# Mutations in a minibinder against an archaeal HypC chaperone

The target was a HypC/HybG/HupF family hydrogenase formation chaperone from Archaea.

Target sequence: MCVAYPGKVIEINGEFAKVDFGGTVKDNVLISLVNAKVGDYVLVHAGYAIQIVDEEEARKTIELWEEMTKELDEEQKRRDLYEAIGGKGE

Starting binder sequence: PSLEELRRRMEATSDAREAIRLLKIGLREFERLASSRPAVAAFIVEGHERFIRRLEELAAQGEPKKERFARMLAIGANEELMIALELFRAQDQ

Predicted structure:
Amino acid sequence: MCVAYPGKVIEINGEFAKVDFGGTVKDNVLISLVNAKVGDYVLVHAGYAIQIVDEEEARKTIELWEEMTKELDEEQKRRDLYEAIGGKGE
Amino acid sequence: PSLEELRRRMEATSDAREAIRLLKIGLREFERLASSRPAVAAFIVEGHERFIRRLEELAAQGEPKKERFARMLAIGANEELMIALELFRAQDQ
């Protein structure tokens, strides 16, 4: 089972990338472990990408996250997403 | 214990706090095994430490649904440490 969250790679600088998670952008995602390029969707956990996925799989992963968190309040859901992708607790 | 053994122990308990404790042990083991690229390993370890603090908060709220969720997330995070270690080793080839 994977707890990583999908985002779209929008910029790459060396080992790190800027990734858009649907309105939340993280500048400092380690992507050098996978062969991603700008426009790819990647699964991110704890600040690093572990897999490249297509758009359909990205959508399914988001739906799974929503189902798992449907009984949590909105602030809790945002904090959990931030921590899952490696946010700094904002 | 190996990350595989820790996963088995995490799946065997229904206690979220125990699962989180086992994840912390797994993170130390990951750090030890991922020493070939220490700056990358440290980056990954730091991210997991922030995630673990969040899991502890979820498990401490006294709500069974959040405790079950925290346990599920802890098991998943251990799985992702196993994947990360495999990615490290593949790049060392």

Nothing here rests on measurement; every structure and every effect on binding was predicted.

Candidate 1. Against the target, the Phe51Glu variant was predicted to perform better than its parent, the starting design. Phe51, in the binder's third helix, had rested against the target's His45, Glu83 and Ala84. Glutamate kept only His45 as a partner but formed a hydrogen bond to it, while the binder's Glu80 lost its own bond to that histidine. Binder Leu73 also gained contact with target Trp65. A polar partner may have suited His45 better than an aromatic ring did. This candidate became the parent.

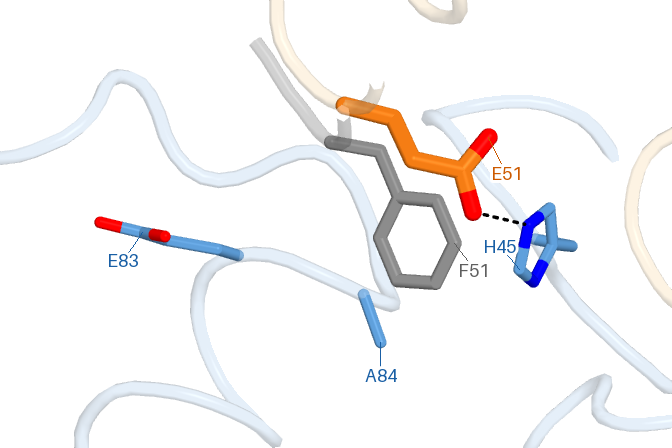
Phe51Glu with target His45, Glu83 and Ala84, showing the old side chain in gray, the new one in orange and the target's residues in blue. Throughout, dashed lines are the polar contacts of just the one model drawn; only those that persist from model to model count as bonds in the text.

Candidate 2. Swapped into the parent, Gly76Leu impaired predicted binding. Gly76, in the binder's fourth helix, had only grazed the target's Met1 and Val3. Leucine pressed against both, but binder Leu73 left target Trp65, and binder Lys65 lost a hydrogen bond to the backbone of target Glu71. Filling an apparent gap may have wedged other parts of the interface apart, and the parent was kept.

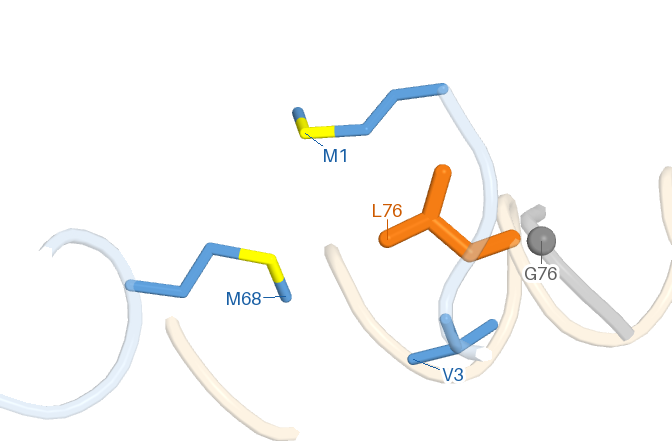
Gly76Leu with target Met1, Val3 and Met68.

Candidate 3. The predicted affinity conferred by Ile83Phe, in the fourth helix, trailed that of the parent. Isoleucine had sat against the target's Ile50, whereas the larger phenylalanine hardly met it. The bond from binder Lys65 to the target's Glu71 backbone also disappeared. Both side chains are hydrophobic, so shape was the likely difference, and the branched isoleucine stayed.

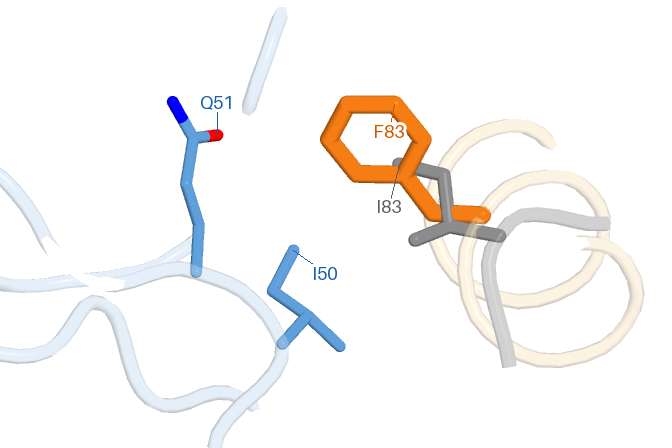
Ile83Phe with target Ile50 and Gln51.

Candidate 4. Glu57Tyr, in the third helix, was expected to leave the binder holding the target about as tightly as the parent did. Glutamate had formed a salt bridge with the target's Arg79, and tyrosine found no lasting partner. The bridge apparently contributed little, as often happens when water competes for the charges. The mutation was not carried forward.

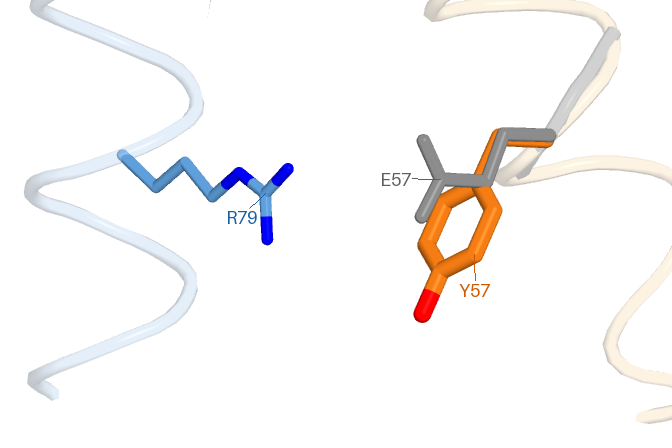
Glu57Tyr with target Arg79.

Candidate 5. In the Leu87Phe variant, modelled recognition of the target was poorer than in the parent. Leu87, late in the binder's fourth helix, had touched both Leu33 and Ile50 of the target, while phenylalanine reached only Leu33. In addition, binder Ala84 lost target Tyr48, and binder Phe88 and Gln91 lost target Leu33. The rigid ring probably kept this end of the helix from settling, so leucine was retained.

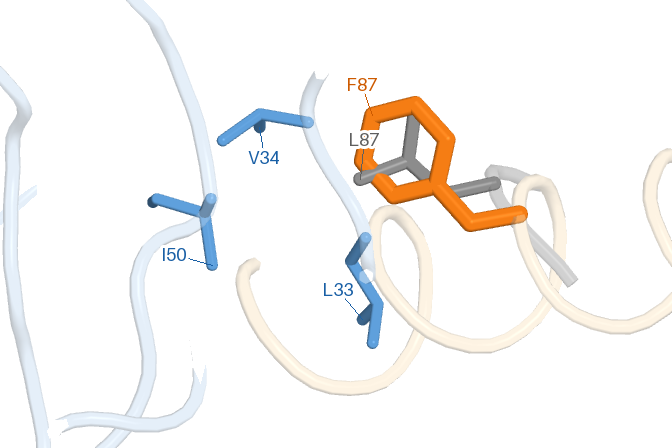
Leu87Phe with target Leu33, Val34 and Ile50.

Candidate 6. The Glu57Asp variant was predicted to perform on par with the parent against the target. Aspartate preserved the negative charge on a side chain one carbon shorter, and it no longer bridged to the target's Arg79. Losing that pairing again carried no evident cost, and the parent stood.

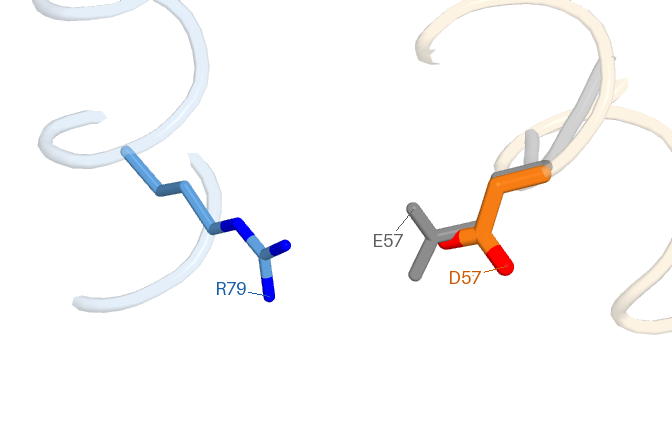
Glu57Asp with target Arg79.

Candidate 7. Introduced into the parent, Glu57Lys did not appreciably alter computed binding. Reversing the charge removed the salt bridge to target Arg79 and put nothing in its place. Binder Arg54 also parted from Arg79, ending a close approach of like charges, and binder Leu73 lost target Trp65. Position 57 seemed to tolerate very different chemistry, and Glu57 was left in place.

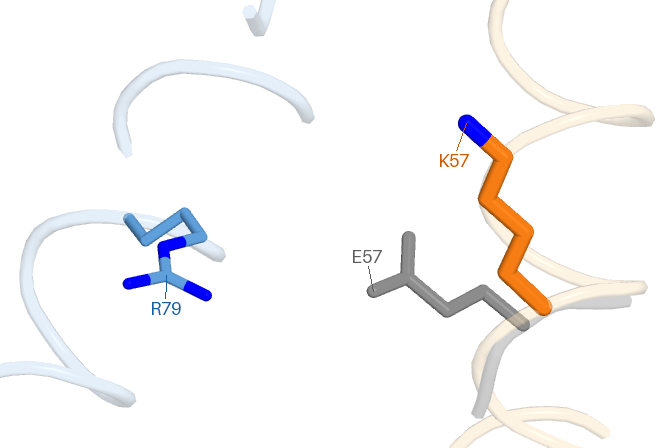
Glu57Lys with target Arg79.

Candidate 8. With Glu79Asp, in the fourth helix, predicted affinity roughly equalled the parent's. Glutamate had lain against the target's Met1 and hydrogen-bonded to its backbone. Aspartate kept the bond without the packing, and binder Leu73 lost contact with target Trp65. The shorter acid appeared to be an adequate substitute, but it was not adopted.

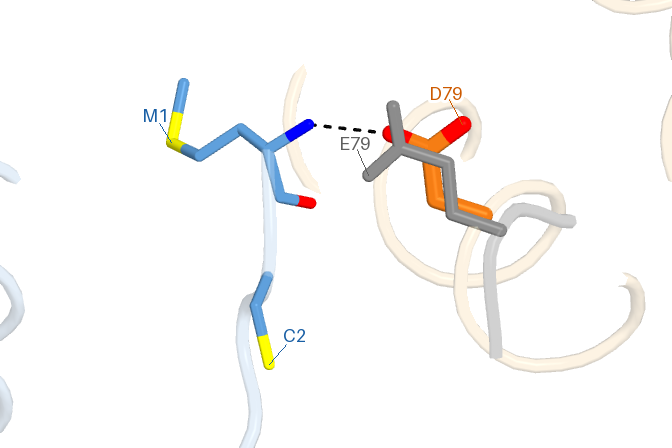
Glu79Asp with target Met1 and Cys2.

Candidate 9. Lys66Arg, early in the fourth helix, was predicted to leave binding about as tight as the parent's. Lysine's hydrogen bond to target Gln76 gave way to contact with target Leu72 and a salt bridge to target Asp80. Meanwhile, binder Arg54 separated from target Arg79, and binder Lys65 lost its bond to the target's Glu71 backbone. The gains and losses may have cancelled, and the parent was unchanged.

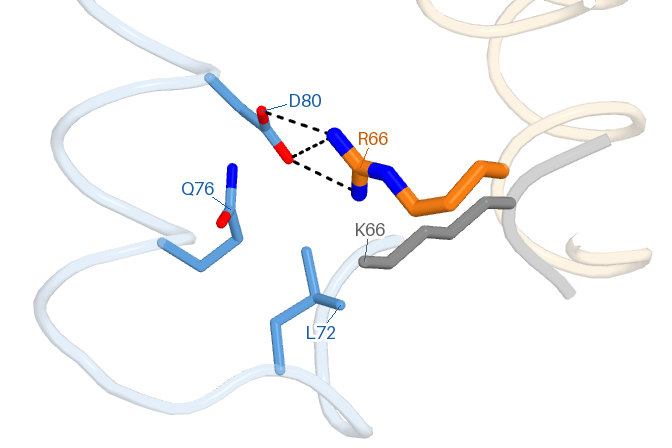
Lys66Arg with target Leu72, Gln76 and Asp80.

Candidate 10. In the Ser14Asp variant, predicted recognition of the target remained at the parent's level. Position 14 lay in a binder loop away from the interface, where neither residue engaged the target. Binder Leu73 nevertheless lost target Trp65, which suggested that this contact was marginal and that its coming and going should be read cautiously. Serine was kept.

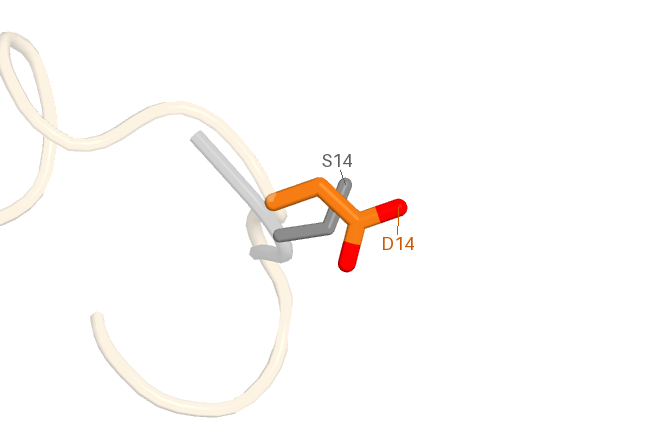
Ser14Asp, with no target residue near enough to be drawn.

Candidate 11. Against the target, the Glu80Met variant was computed to perform better than the parent. Glu80, midway along the binder's fourth helix, had lain against the target's His45 and Ile50 and hydrogen-bonded to the backbone of its Val3. Methionine kept the packing and gave up the bond. Binder Lys65 also lost its bond to target Glu71, and binder Leu73 its contact with target Trp65, so the contacts alone did not explain the gain. Plausibly, methionine avoided the cost of burying a charge beside a hydrophobic residue, at a histidine already engaged by binder Glu51. This candidate, carrying Phe51Glu and Glu80Met, became the parent.

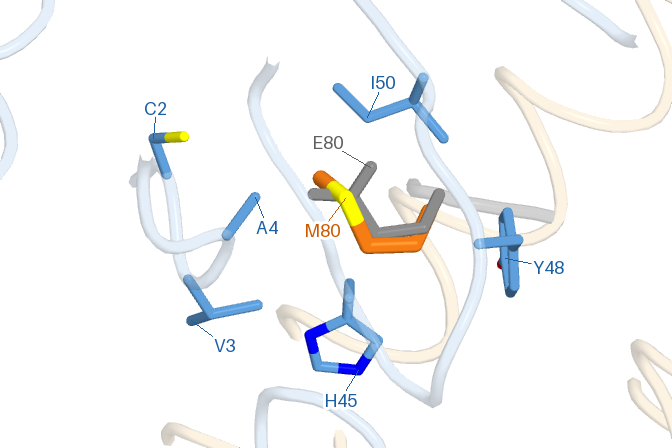
Glu80Met with target Cys2, Val3, Ala4, His45, Tyr48 and Ile50.

Candidate 12. Placed in the new parent, Gly76Met weakened predicted binding. Where glycine had just brushed the target's Val3, methionine lay against its Met1, Val3 and Met68, and nothing was lost elsewhere. The contacts therefore offered no explanation, although the agreement with leucine suggested too little room even for a flexible side chain. Glycine stayed.

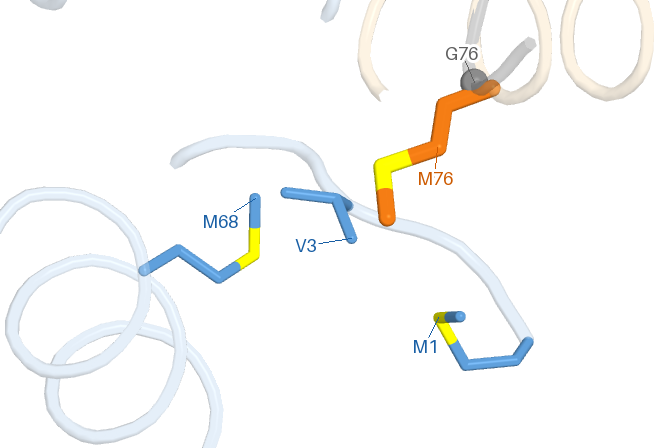
Gly76Met with target Met1, Val3 and Met68.

Candidate 13. The modelled affinity conferred by Gln61Ser, late in the third helix, was about equal to the parent's. Glutamine had made only glancing contact with target Gln76, and serine made none that persisted. Binder Lys65 regained its bond to the target's Glu71 backbone without evident benefit. The position looked peripheral, and the mutation was set aside.

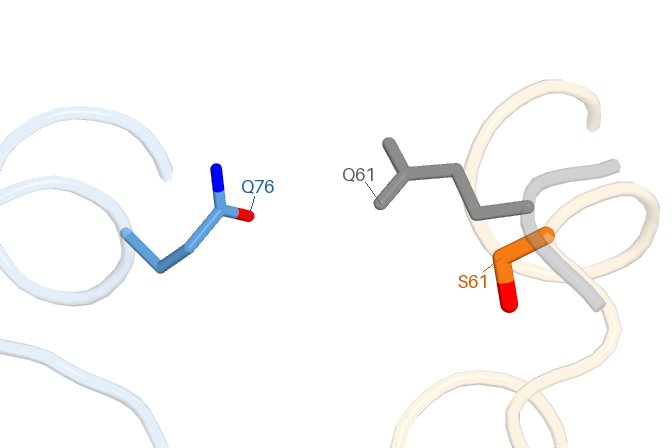
Gln61Ser with target Gln76.

Candidate 14. His48Trp, in the third helix, was predicted to leave the binder holding the target far less tightly than the parent did. Histidine had nestled against the target's Ala46 and Tyr48, with a hydrogen bond to the latter. Tryptophan kept these contacts and added target His45, while binder Met80 gained contact with target Ala4 and a bond from its own backbone to target Tyr48. However, binder Glu51 now lay close to target Glu83. Repulsion between those acids, or strain from the bulky ring, may have outweighed the additions. Histidine was retained.

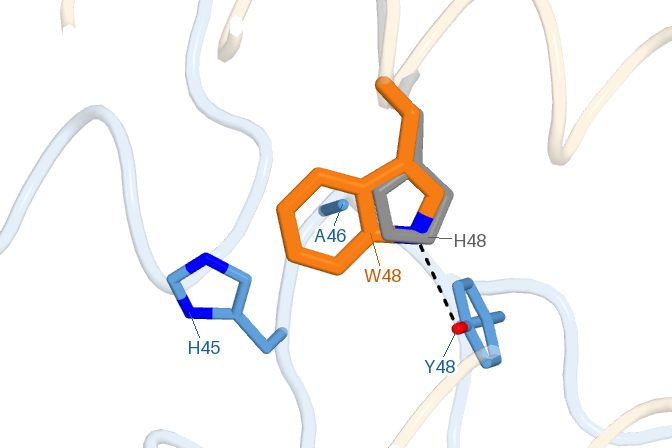
His48Trp with target His45, Ala46 and Tyr48.

Candidate 15. In the Lys66Gln variant, computed recognition of the target was much the same as in the parent. Lysine had both leaned on target Gln76 and hydrogen-bonded to it, and glutamine preserved just the bond. Taken with the arginine result, this implied that a long polar residue served here whether or not it was charged. Lysine stayed.

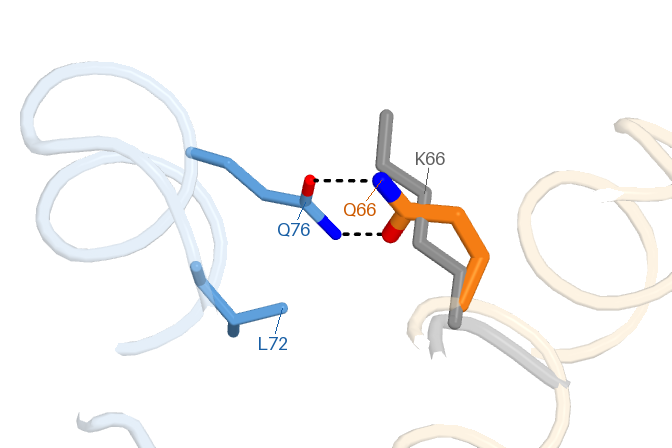
Lys66Gln with target Leu72 and Gln76.

Candidate 16. The Phe69Tyr variant, altered in the fourth helix, was predicted to perform about as well as the parent. Phenylalanine had lain across the target's Thr69, Leu72 and Asp80. Tyrosine held those contacts, reached target Met68 and hydrogen-bonded to target Asp80. A hydroxyl must give up water to make such a bond, which may explain the lack of net gain. The parent was kept.

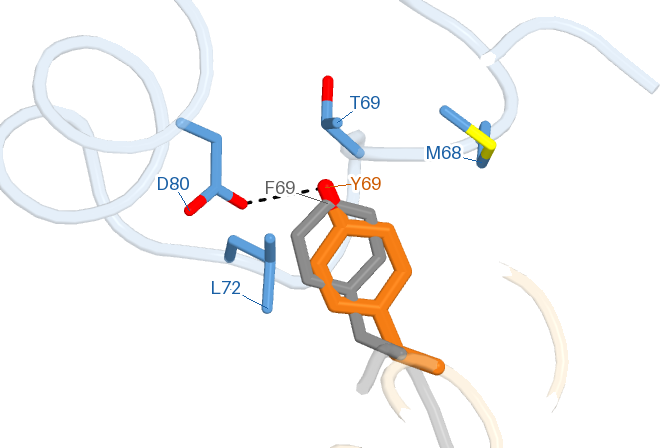
Phe69Tyr with target Met68, Thr69, Leu72 and Asp80.

Candidate 17. Swapped into the parent that now carried Met80, Glu79Asp left predicted binding essentially unaltered. In this background either acid only skimmed the target's Met1, and the sole addition was a contact between binder Phe69 and target Met68. As in candidate 8, side-chain length seemed unimportant here, and glutamate remained.

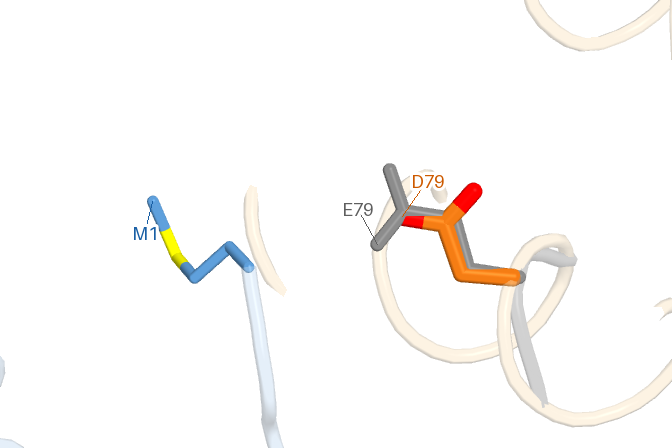
Glu79Asp with target Met1.

Candidate 18. The predicted affinity conferred by Leu73Met, in the fourth helix, exceeded that of the parent. Leucine had been touching only the target's Val3, whereas methionine also reached its Trp65 and Met68. Binder Lys66 lost its bond to target Gln76, and binder Ala84 its contact with target Tyr48. The longer, unbranched side chain probably more than repaid those losses by spanning a hydrophobic patch that leucine had reached only unreliably. This candidate became the parent.

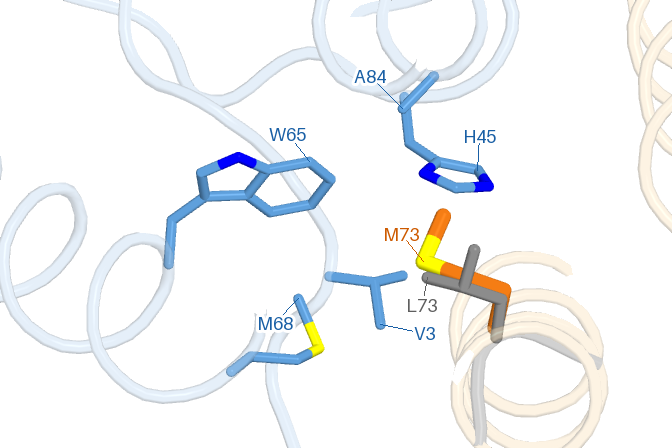
Leu73Met with target Val3, His45, Trp65, Met68 and Ala84.

Candidate 19. Gly76Arg was expected to leave the binder gripping the target far less tightly than the parent did. Glycine had scarcely met the target's Met1 and Val3, while arginine bonded to the Met1 backbone and pressed on Val3. Binder Met80 and Ile83 gained target Cys2, and binder Ala84 regained target Tyr48. However, binder Met73 lost target Val3 and Met68, and binder Glu79 lost its bond to the target's Met1 backbone. A large, charged residue had apparently disrupted the neighbouring hydrophobic fit, and the mutation was dropped.

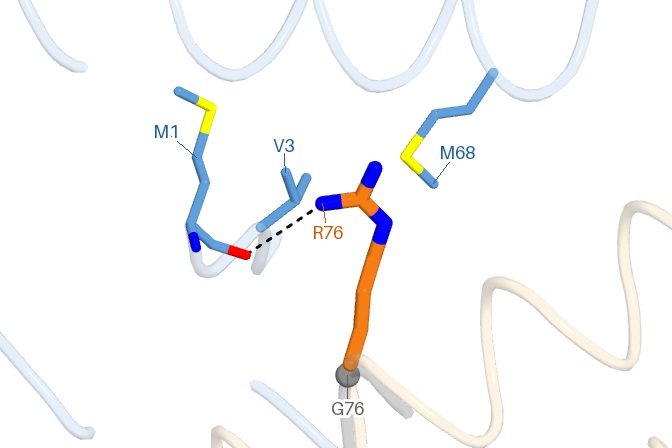
Gly76Arg with target Met1, Val3 and Met68.

The best design overall was candidate 18, which combined Phe51Glu, Leu73Met and Glu80Met. It was predicted to bind far better than the starting design, and its interface was modelled with confidence.

Final binder sequence: PSLEELRRRMEATSDAREAIRLLKIGLREFERLASSRPAVAAFIVEGHEREIRRLEELAAQGEPKKERFARMMAIGANEMLMIALELFRAQDQ

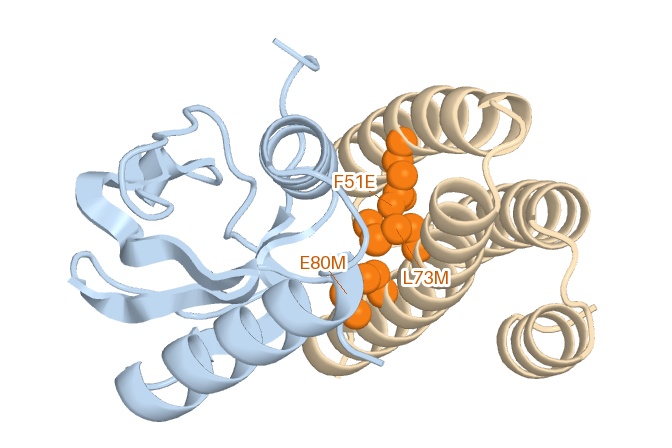
The whole final complex, with the target in pale blue, the binder in pale orange and the side chains that differ from the start as orange spheres.

For this target, the predictions favored an interface carried by the binder's third and fourth helices, with flexible or branched hydrophobic residues along the fourth. They preferred methionine at position 73, against the target's Val3, Trp65 and Met68, and methionine over glutamate at position 80, against its His45 and Ile50. Binder Ile83 and Leu87 suited the surface formed by target Ile50 and Leu33. On the third helix, they favored compact hydrogen-bonding residues: Glu51 facing target His45, and His48 facing target Tyr48.

Either phenylalanine or tyrosine served at binder position 69, and the substitutions tried at 14, 57, 61, 66 and 79 made little predicted difference. Binder Phe43 and Ile44 covered the area around target Leu30, and binder Arg37 paired with target Glu15, but these were never varied, so their importance remained untested.

Above all, the predictions favored avoiding excess bulk. Glycine at position 76 outperformed leucine, methionine and especially arginine. Phenylalanine was unfavorable at 83 and 87, and tryptophan strongly so at 48. Extra contacts were a poor guide by themselves, and a side chain's fit to the available space appeared to matter more.